Substitutions in a Minibinder Against Holo-[acyl-carrier-protein] Synthase

The starting design was a 66-residue minibinder that laid its third helix across a largely helical surface of holo-[acyl-carrier-protein] synthase from Streptococcus uberis. Binding was never measured, and all structures and outcomes described here came from a structure prediction model.

Target sequence: MIIGHGIDLQEISAVEKAYKRQPRFAQKVLTQKEFDIFEAYKGKRQISYLAGRWSAKEAFAKAMGTGIGNLSFQDIEVLSDEKGKPFINRSPFTGKAWISISHSGDFVQSSVILEEEK

Starting binder sequence: QNELIKKVYEKLKKEFPELTEEQVREMYAKTLEEVAKEFPELTEEEKEQLAADDAWIDLFLWLKRQ

Predicted starting complex, target first:
Amino acid sequence: MIIGHGIDLQEISAVEKAYKRQPRFAQKVLTQKEFDIFEAYKGKRQISYLAGRWSAKEAFAKAMGTGIGNLSFQDIEVLSDEKGKPFINRSPFTGKAWISISHSGDFVQSSVILEEEK
Amino acid sequence: QNELIKKVYEKLKKEFPELTEEQVREMYAKTLEEVAKEFPELTEEEKEQLAADDAWIDLFLWLKRQ
């Protein structure tokens, strides 16, 4: 049974400005595994990755209905499978969390659906 | 501490005119507590600067969500 849905839209250039102003922004948003991947990317790809992961975690928080303020970004980890498809590797939700990340131009959007196993 | 709080406030106020200095003070207090727990080895000055940096980030994230 679907019990939650959230979407979030982020402007990649705005994320770049935040990161350049305070580089710790990436460390605040990303888990260690995500940060290692982020550091391996360069240029626009690096910023697009950061924006996508931020968007995904905001969408997750909206789907939970609690807002990210009661959850740490460190409690949500979004990795990619061998085909590059994003998935939620770790979260405080005990059921299934489905995710999709899409980008067009300067924007990235994430969708999260929460589903109970029962 | 007041000087760091004012710097964070000034950096954010231009983009987020509804931000109050009290909101910045509250976030700084929260981030300072978190930094002190996570990085006990840092000097007090280092903790305060890191807390100000983190307060800016957390406020920016919160304000963008509004």

The binder's Trp56, Ile57, Phe60 and Leu61 covered a patch that included target Ala18, Gln22, Phe25 and Trp54. Around them, binder Asp54, Asp58 and Arg65 formed salt bridges with target Arg24, Lys28 and Glu58, respectively. Each design below made one substitution in the parent sequence, meaning the best sequence so far, and was compared with it.

Design 1. K11D reversed a charge in the binder's first helix, where Lys11 had only grazed target Gln22. By the model, this design was much more likely to bind, and it became the parent sequence. Asp11 formed a salt bridge with target Arg21, so the gain probably came from turning electrostatic repulsion into attraction.

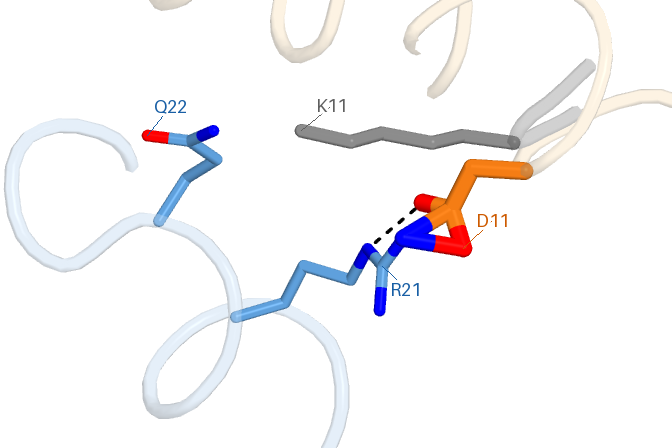
K11D beside target Arg21 and Gln22, with the old side chain in gray, the new one in orange and target residues in blue. Here and below, any dashes link polar atoms that lie close in one sampled model; the text counts only contacts that most of the models share.

Design 2. W56N put a small amide in place of the third-helix tryptophan that lay against target Ala18, Arg21 and Gln22. Predicted binding became far less likely. Asn56 reached only Gln22, and binder Asp11 lost its salt bridge, suggesting that the large ring both covered the target and held Arg21 in position.

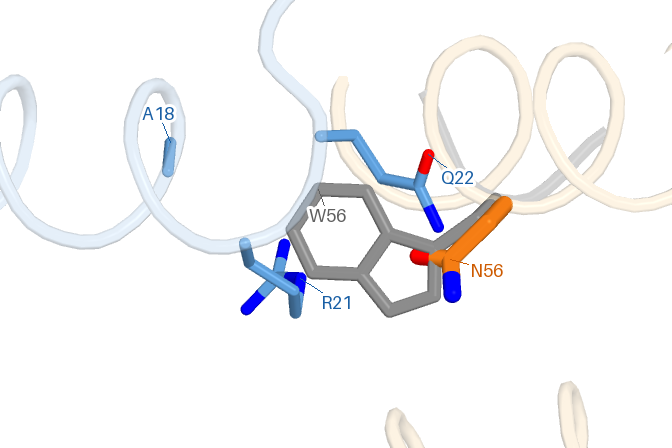
W56N with target Ala18, Arg21 and Gln22.

Design 3. K64D reversed the charge of binder Lys64, which rested against target Trp54 in the parent sequence. The model judged the result less likely to bind. Asp64 still touched the tryptophan, but a short, negative side chain is probably a poorer partner for an aromatic ring than a long, positive one.

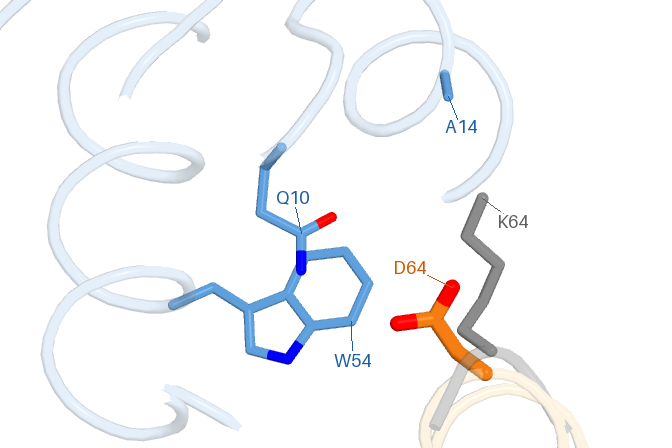
K64D with target Gln10, Ala14 and Trp54.

Design 4. D58T replaced the third-helix aspartate that paired with target Lys28. The modelled likelihood of binding fell. Thr58 made only glancing contact with the lysine, and the missing salt bridge was the likely cause.

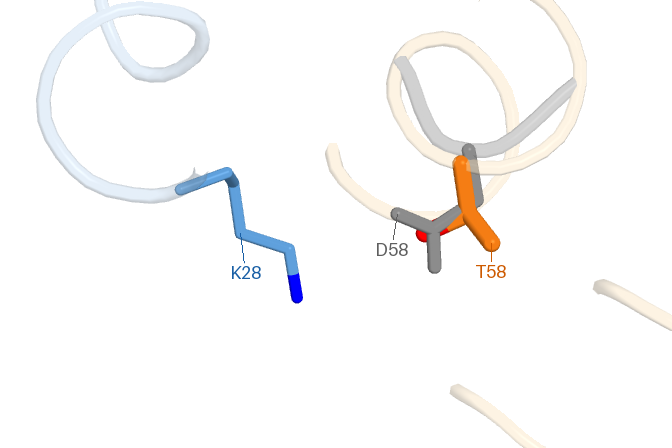
D58T beside target Lys28.

Design 5. T43S removed a methyl group from a binder loop residue that had no lasting contact with the target. The prediction was essentially unchanged, and the parent sequence was kept. Ser43 also stayed clear of the interface, which presumably explains the indifference.

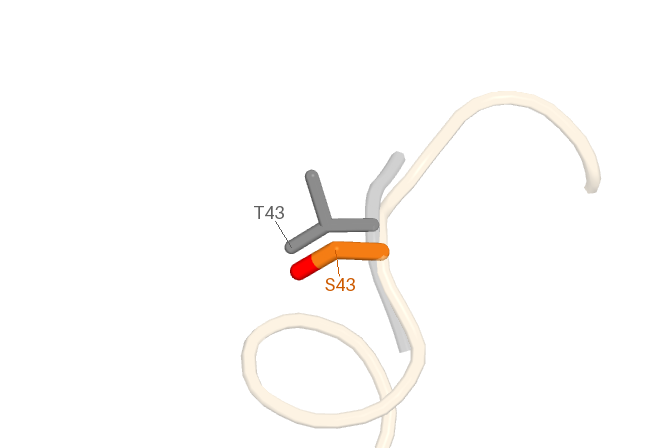
T43S, with no target residue near enough to be drawn.

Design 6. D53Q altered a third-helix residue that touched target Gln22 and hydrogen-bonded to it. By the model, binding was about as likely as before, and the substitution was not retained. Gln53 kept the contact without the hydrogen bond, implying that neither this bond nor the negative charge contributed much.

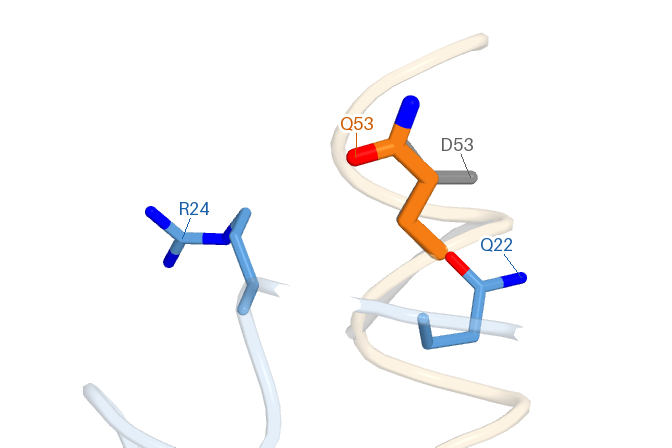
D53Q with target Gln22 and Arg24.

Design 7. F60Y added a hydroxyl to the binder ring seated among target Ala18, Phe25 and Trp54. The model found this design more likely to bind, and Tyr60 joined Asp11 in the parent sequence. The tyrosine touched the same three residues, so the contacts alone did not explain the gain.

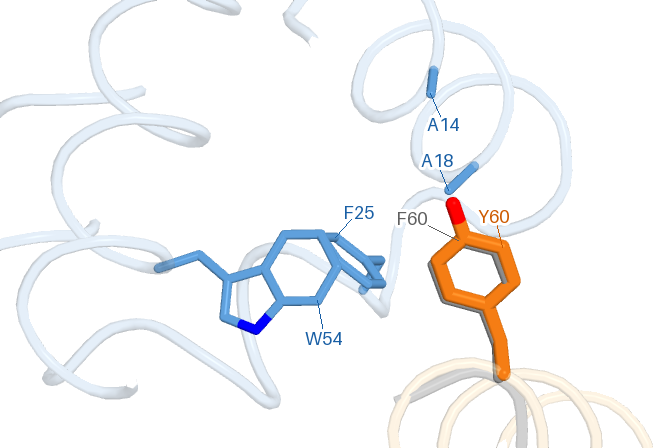
F60Y among target Ala14, Ala18, Phe25 and Trp54.

Design 8. D11K restored the original lysine where binder Asp11 had been paired with target Arg21. Binding was predicted to be less likely, so Asp11 stayed. Lys11 merely brushed target Arg21 and Gln22, while binder Leu61 gained a contact with target Val29. That addition apparently could not make up for the lost salt bridge.

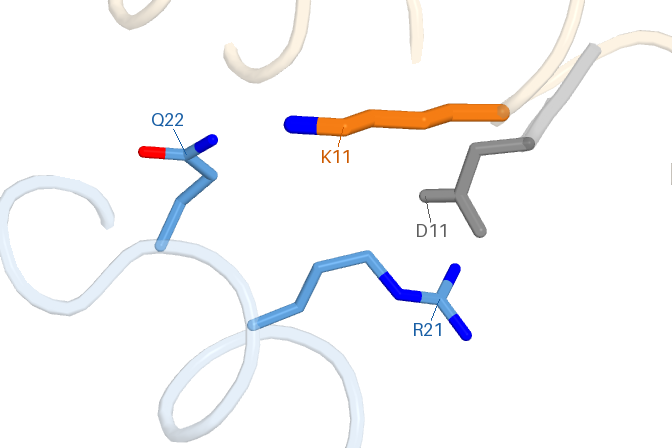
D11K beside target Arg21 and Gln22.

Design 9. K64V placed a short, branched hydrocarbon where binder Lys64 met target Trp54. This lowered the computed likelihood of binding. Val64 preserved the contact, as aspartate had, which suggested that touching the ring was not enough and that length, positive charge or both mattered. Valine and aspartate also suit a helix less well than lysine does.

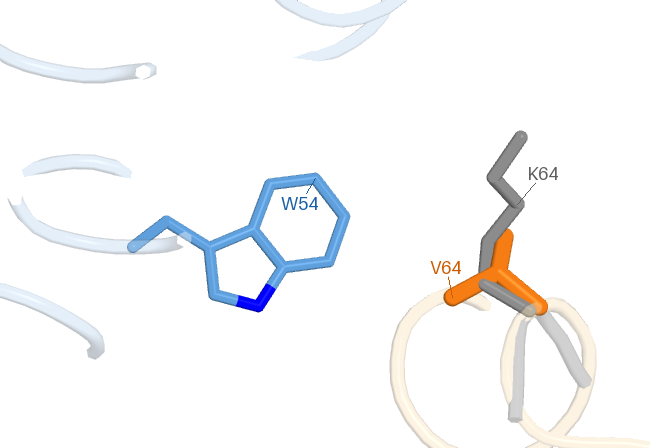
K64V beside target Trp54.

Design 10. I57H introduced a polar ring at the center of the interface, where binder Ile57 nestled among target Gln22, Arg24, Phe25 and Lys28. The design was much less likely to bind, by the model. It could not be placed reliably on the target, so its contacts were uncertain. Histidine plausibly had the wrong shape and polarity for this enclosed site.

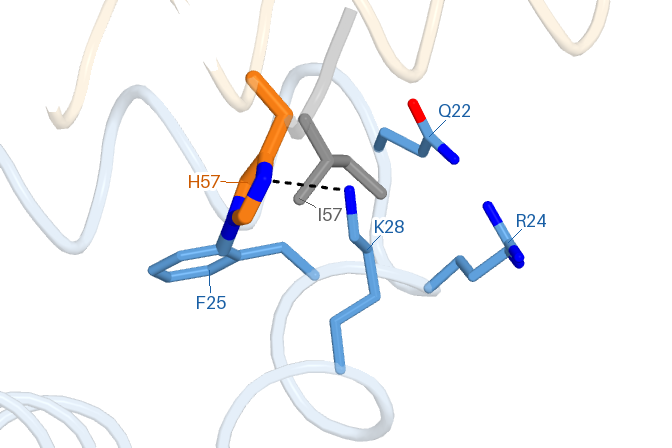
I57H with target Gln22, Arg24, Phe25 and Lys28.

Design 11. K64R exchanged the binder lysine lying against target Trp54 for another long, positive residue. The predicted chance of binding held steady, and Lys64 was kept. Arg64 maintained the contact and added a hydrogen bond to target Gln10, with no evident benefit. Its tolerance supported the idea that this position prefers a long cationic side chain.

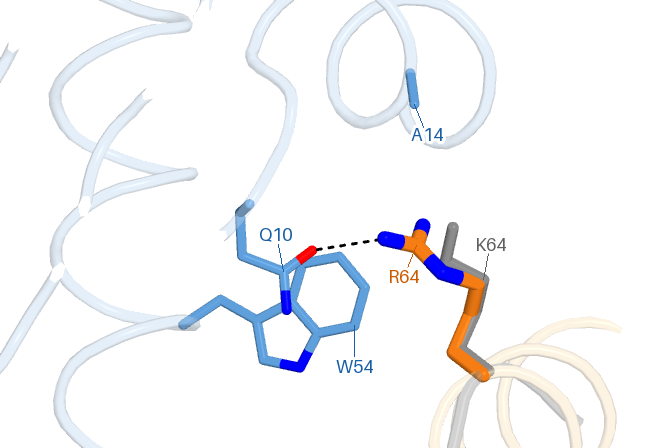
K64R with target Gln10, Ala14 and Trp54.

Design 12. L50M changed the third-helix leucine that leaned on target Arg24. The model rated it about as likely to bind as the parent sequence, which stayed in place. Met50 made the same contact, probably because either nonpolar chain can lie along the hydrocarbon portion of an arginine.

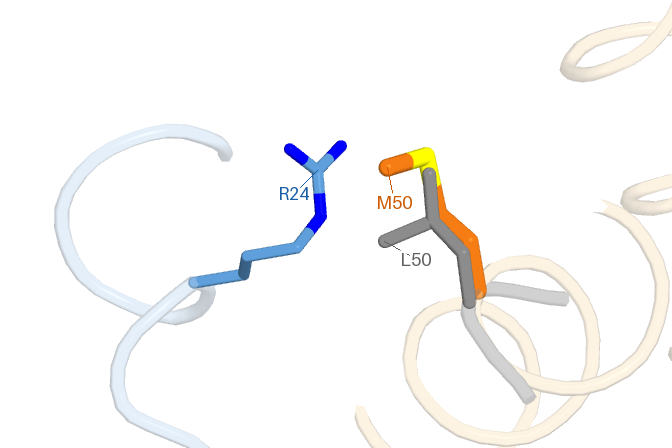
L50M beside target Arg24.

Design 13. L50E put a negative charge in place of the same binder leucine next to target Arg24. The likelihood of binding dropped sharply in the model, even though Glu50 formed a salt bridge with that arginine. The new pair may not have repaid the loss of nonpolar contact and the cost of stripping water from a carboxylate, particularly with binder Asp53 and Asp54 already nearby.

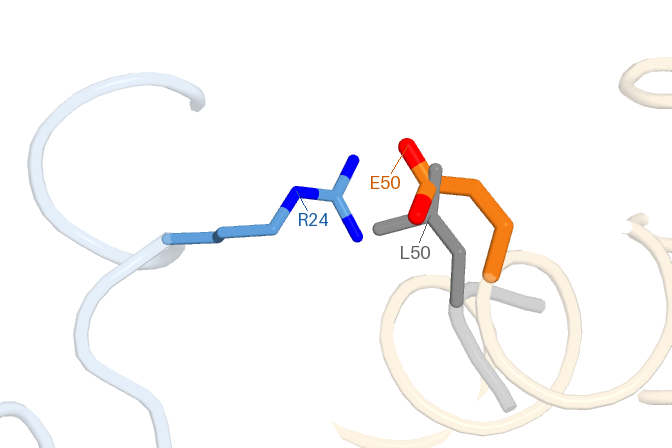
L50E beside target Arg24.

Design 14. D53S shortened the binder aspartate that lay against target Gln22 and shared a hydrogen bond with it. Modelled binding was neither clearly more nor less likely, and Asp53 remained. Ser53 kept the hydrogen bond but lost the packing, the converse of design 6, so neither interaction seemed essential by itself.

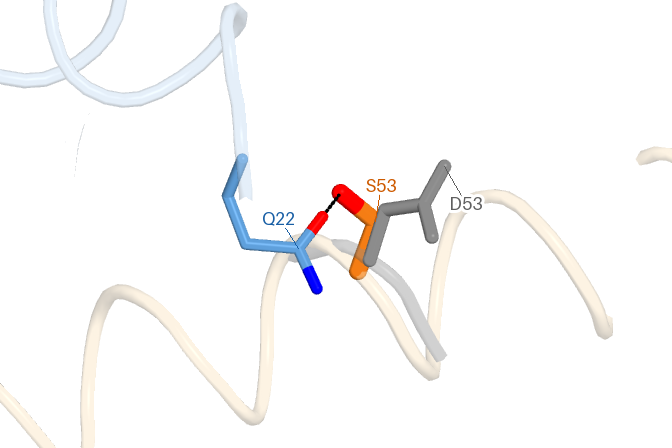
D53S beside target Gln22.

Design 15. W56Y set a smaller aromatic ring where binder Trp56 covered target Ala18, Arg21 and Gln22. According to the model, this design was less likely to bind. Tyr56 held Arg21 and Gln22 but traded Ala18 for target Phe25, and binder Lys64 lost contact with target Trp54. The penalty was milder than with asparagine, suggesting that a smaller ring did part of the tryptophan's work.

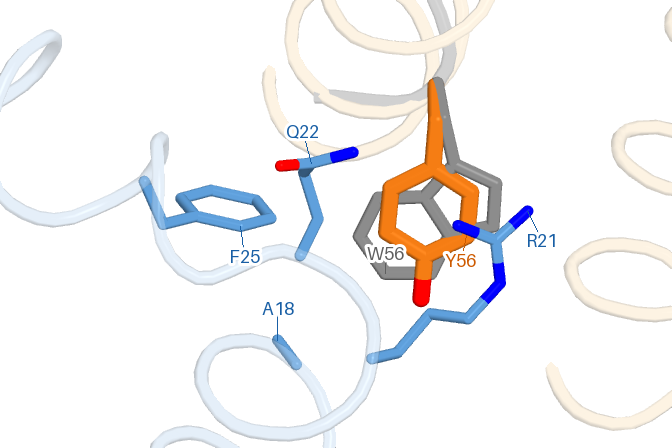
W56Y with target Ala18, Arg21, Gln22 and Phe25.

Design 16. I57V trimmed one carbon from the binder isoleucine surrounded by target Gln22, Arg24, Phe25 and Lys28. Binding became more likely, by the model, and the substitution was carried forward. Val57 kept all four contacts. Elsewhere, target Arg21 gained a backbone hydrogen bond with binder Asp11 and a salt bridge with binder Glu15, while binder Asp53 reached target Arg24. The smaller side chain may have let the binder settle closer.

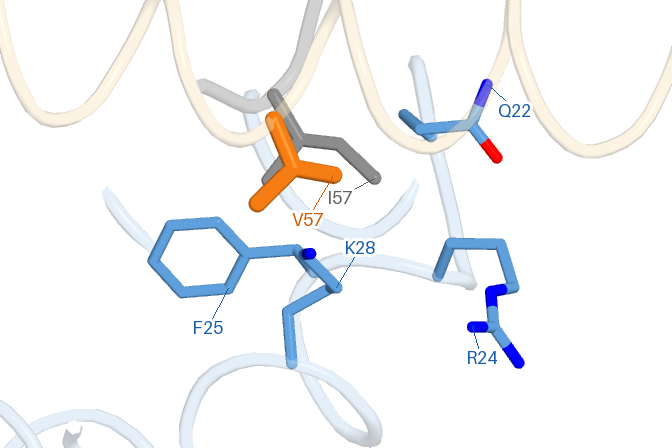
I57V with target Gln22, Arg24, Phe25 and Lys28.

The best design overall was K11D+I57V+F60Y. Its interface was predicted with confidence, and by the model it was much more likely to bind than the starting design.

Final binder sequence: QNELIKKVYEDLKKEFPELTEEQVREMYAKTLEEVAKEFPELTEEEKEQLAADDAWVDLYLWLKRQ

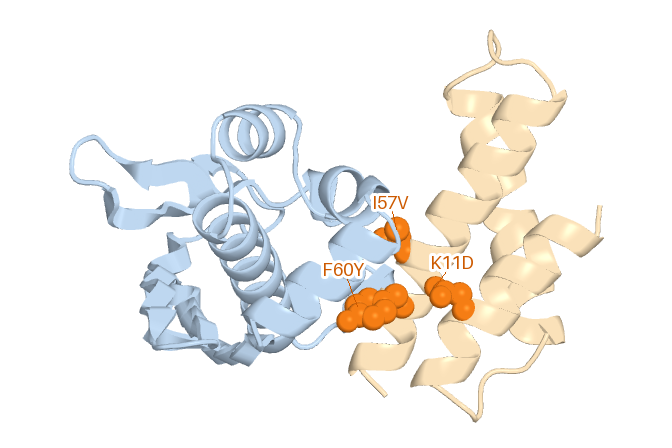
The whole final complex, with the target in pale blue, the binder in pale orange and the side chains that differ from the start as orange spheres.

For this target, the predictions favored a binder helix with a nonpolar center: tryptophan at 56, a compact aliphatic residue at 57 (valine over isoleucine) and an aromatic ring at 60 (tyrosine over phenylalanine). Around that center, they favored aspartates at binder positions 11 and 58 to meet target Arg21 and Lys28, leucine or methionine at 50 against target Arg24, and lysine or arginine at 64 against target Trp54. Binder Glu15, Asp54, Leu61 and Arg65 also made contacts but were never varied, while positions 43 and 53 tolerated the polar replacements tried. The predictions argued against a smaller residue at 56, histidine at 57, aspartate or valine at 64, and giving up the salt bridges at 11 or 58. They also strongly disfavored glutamate at 50, where a nonpolar contact served better than a new charge pair.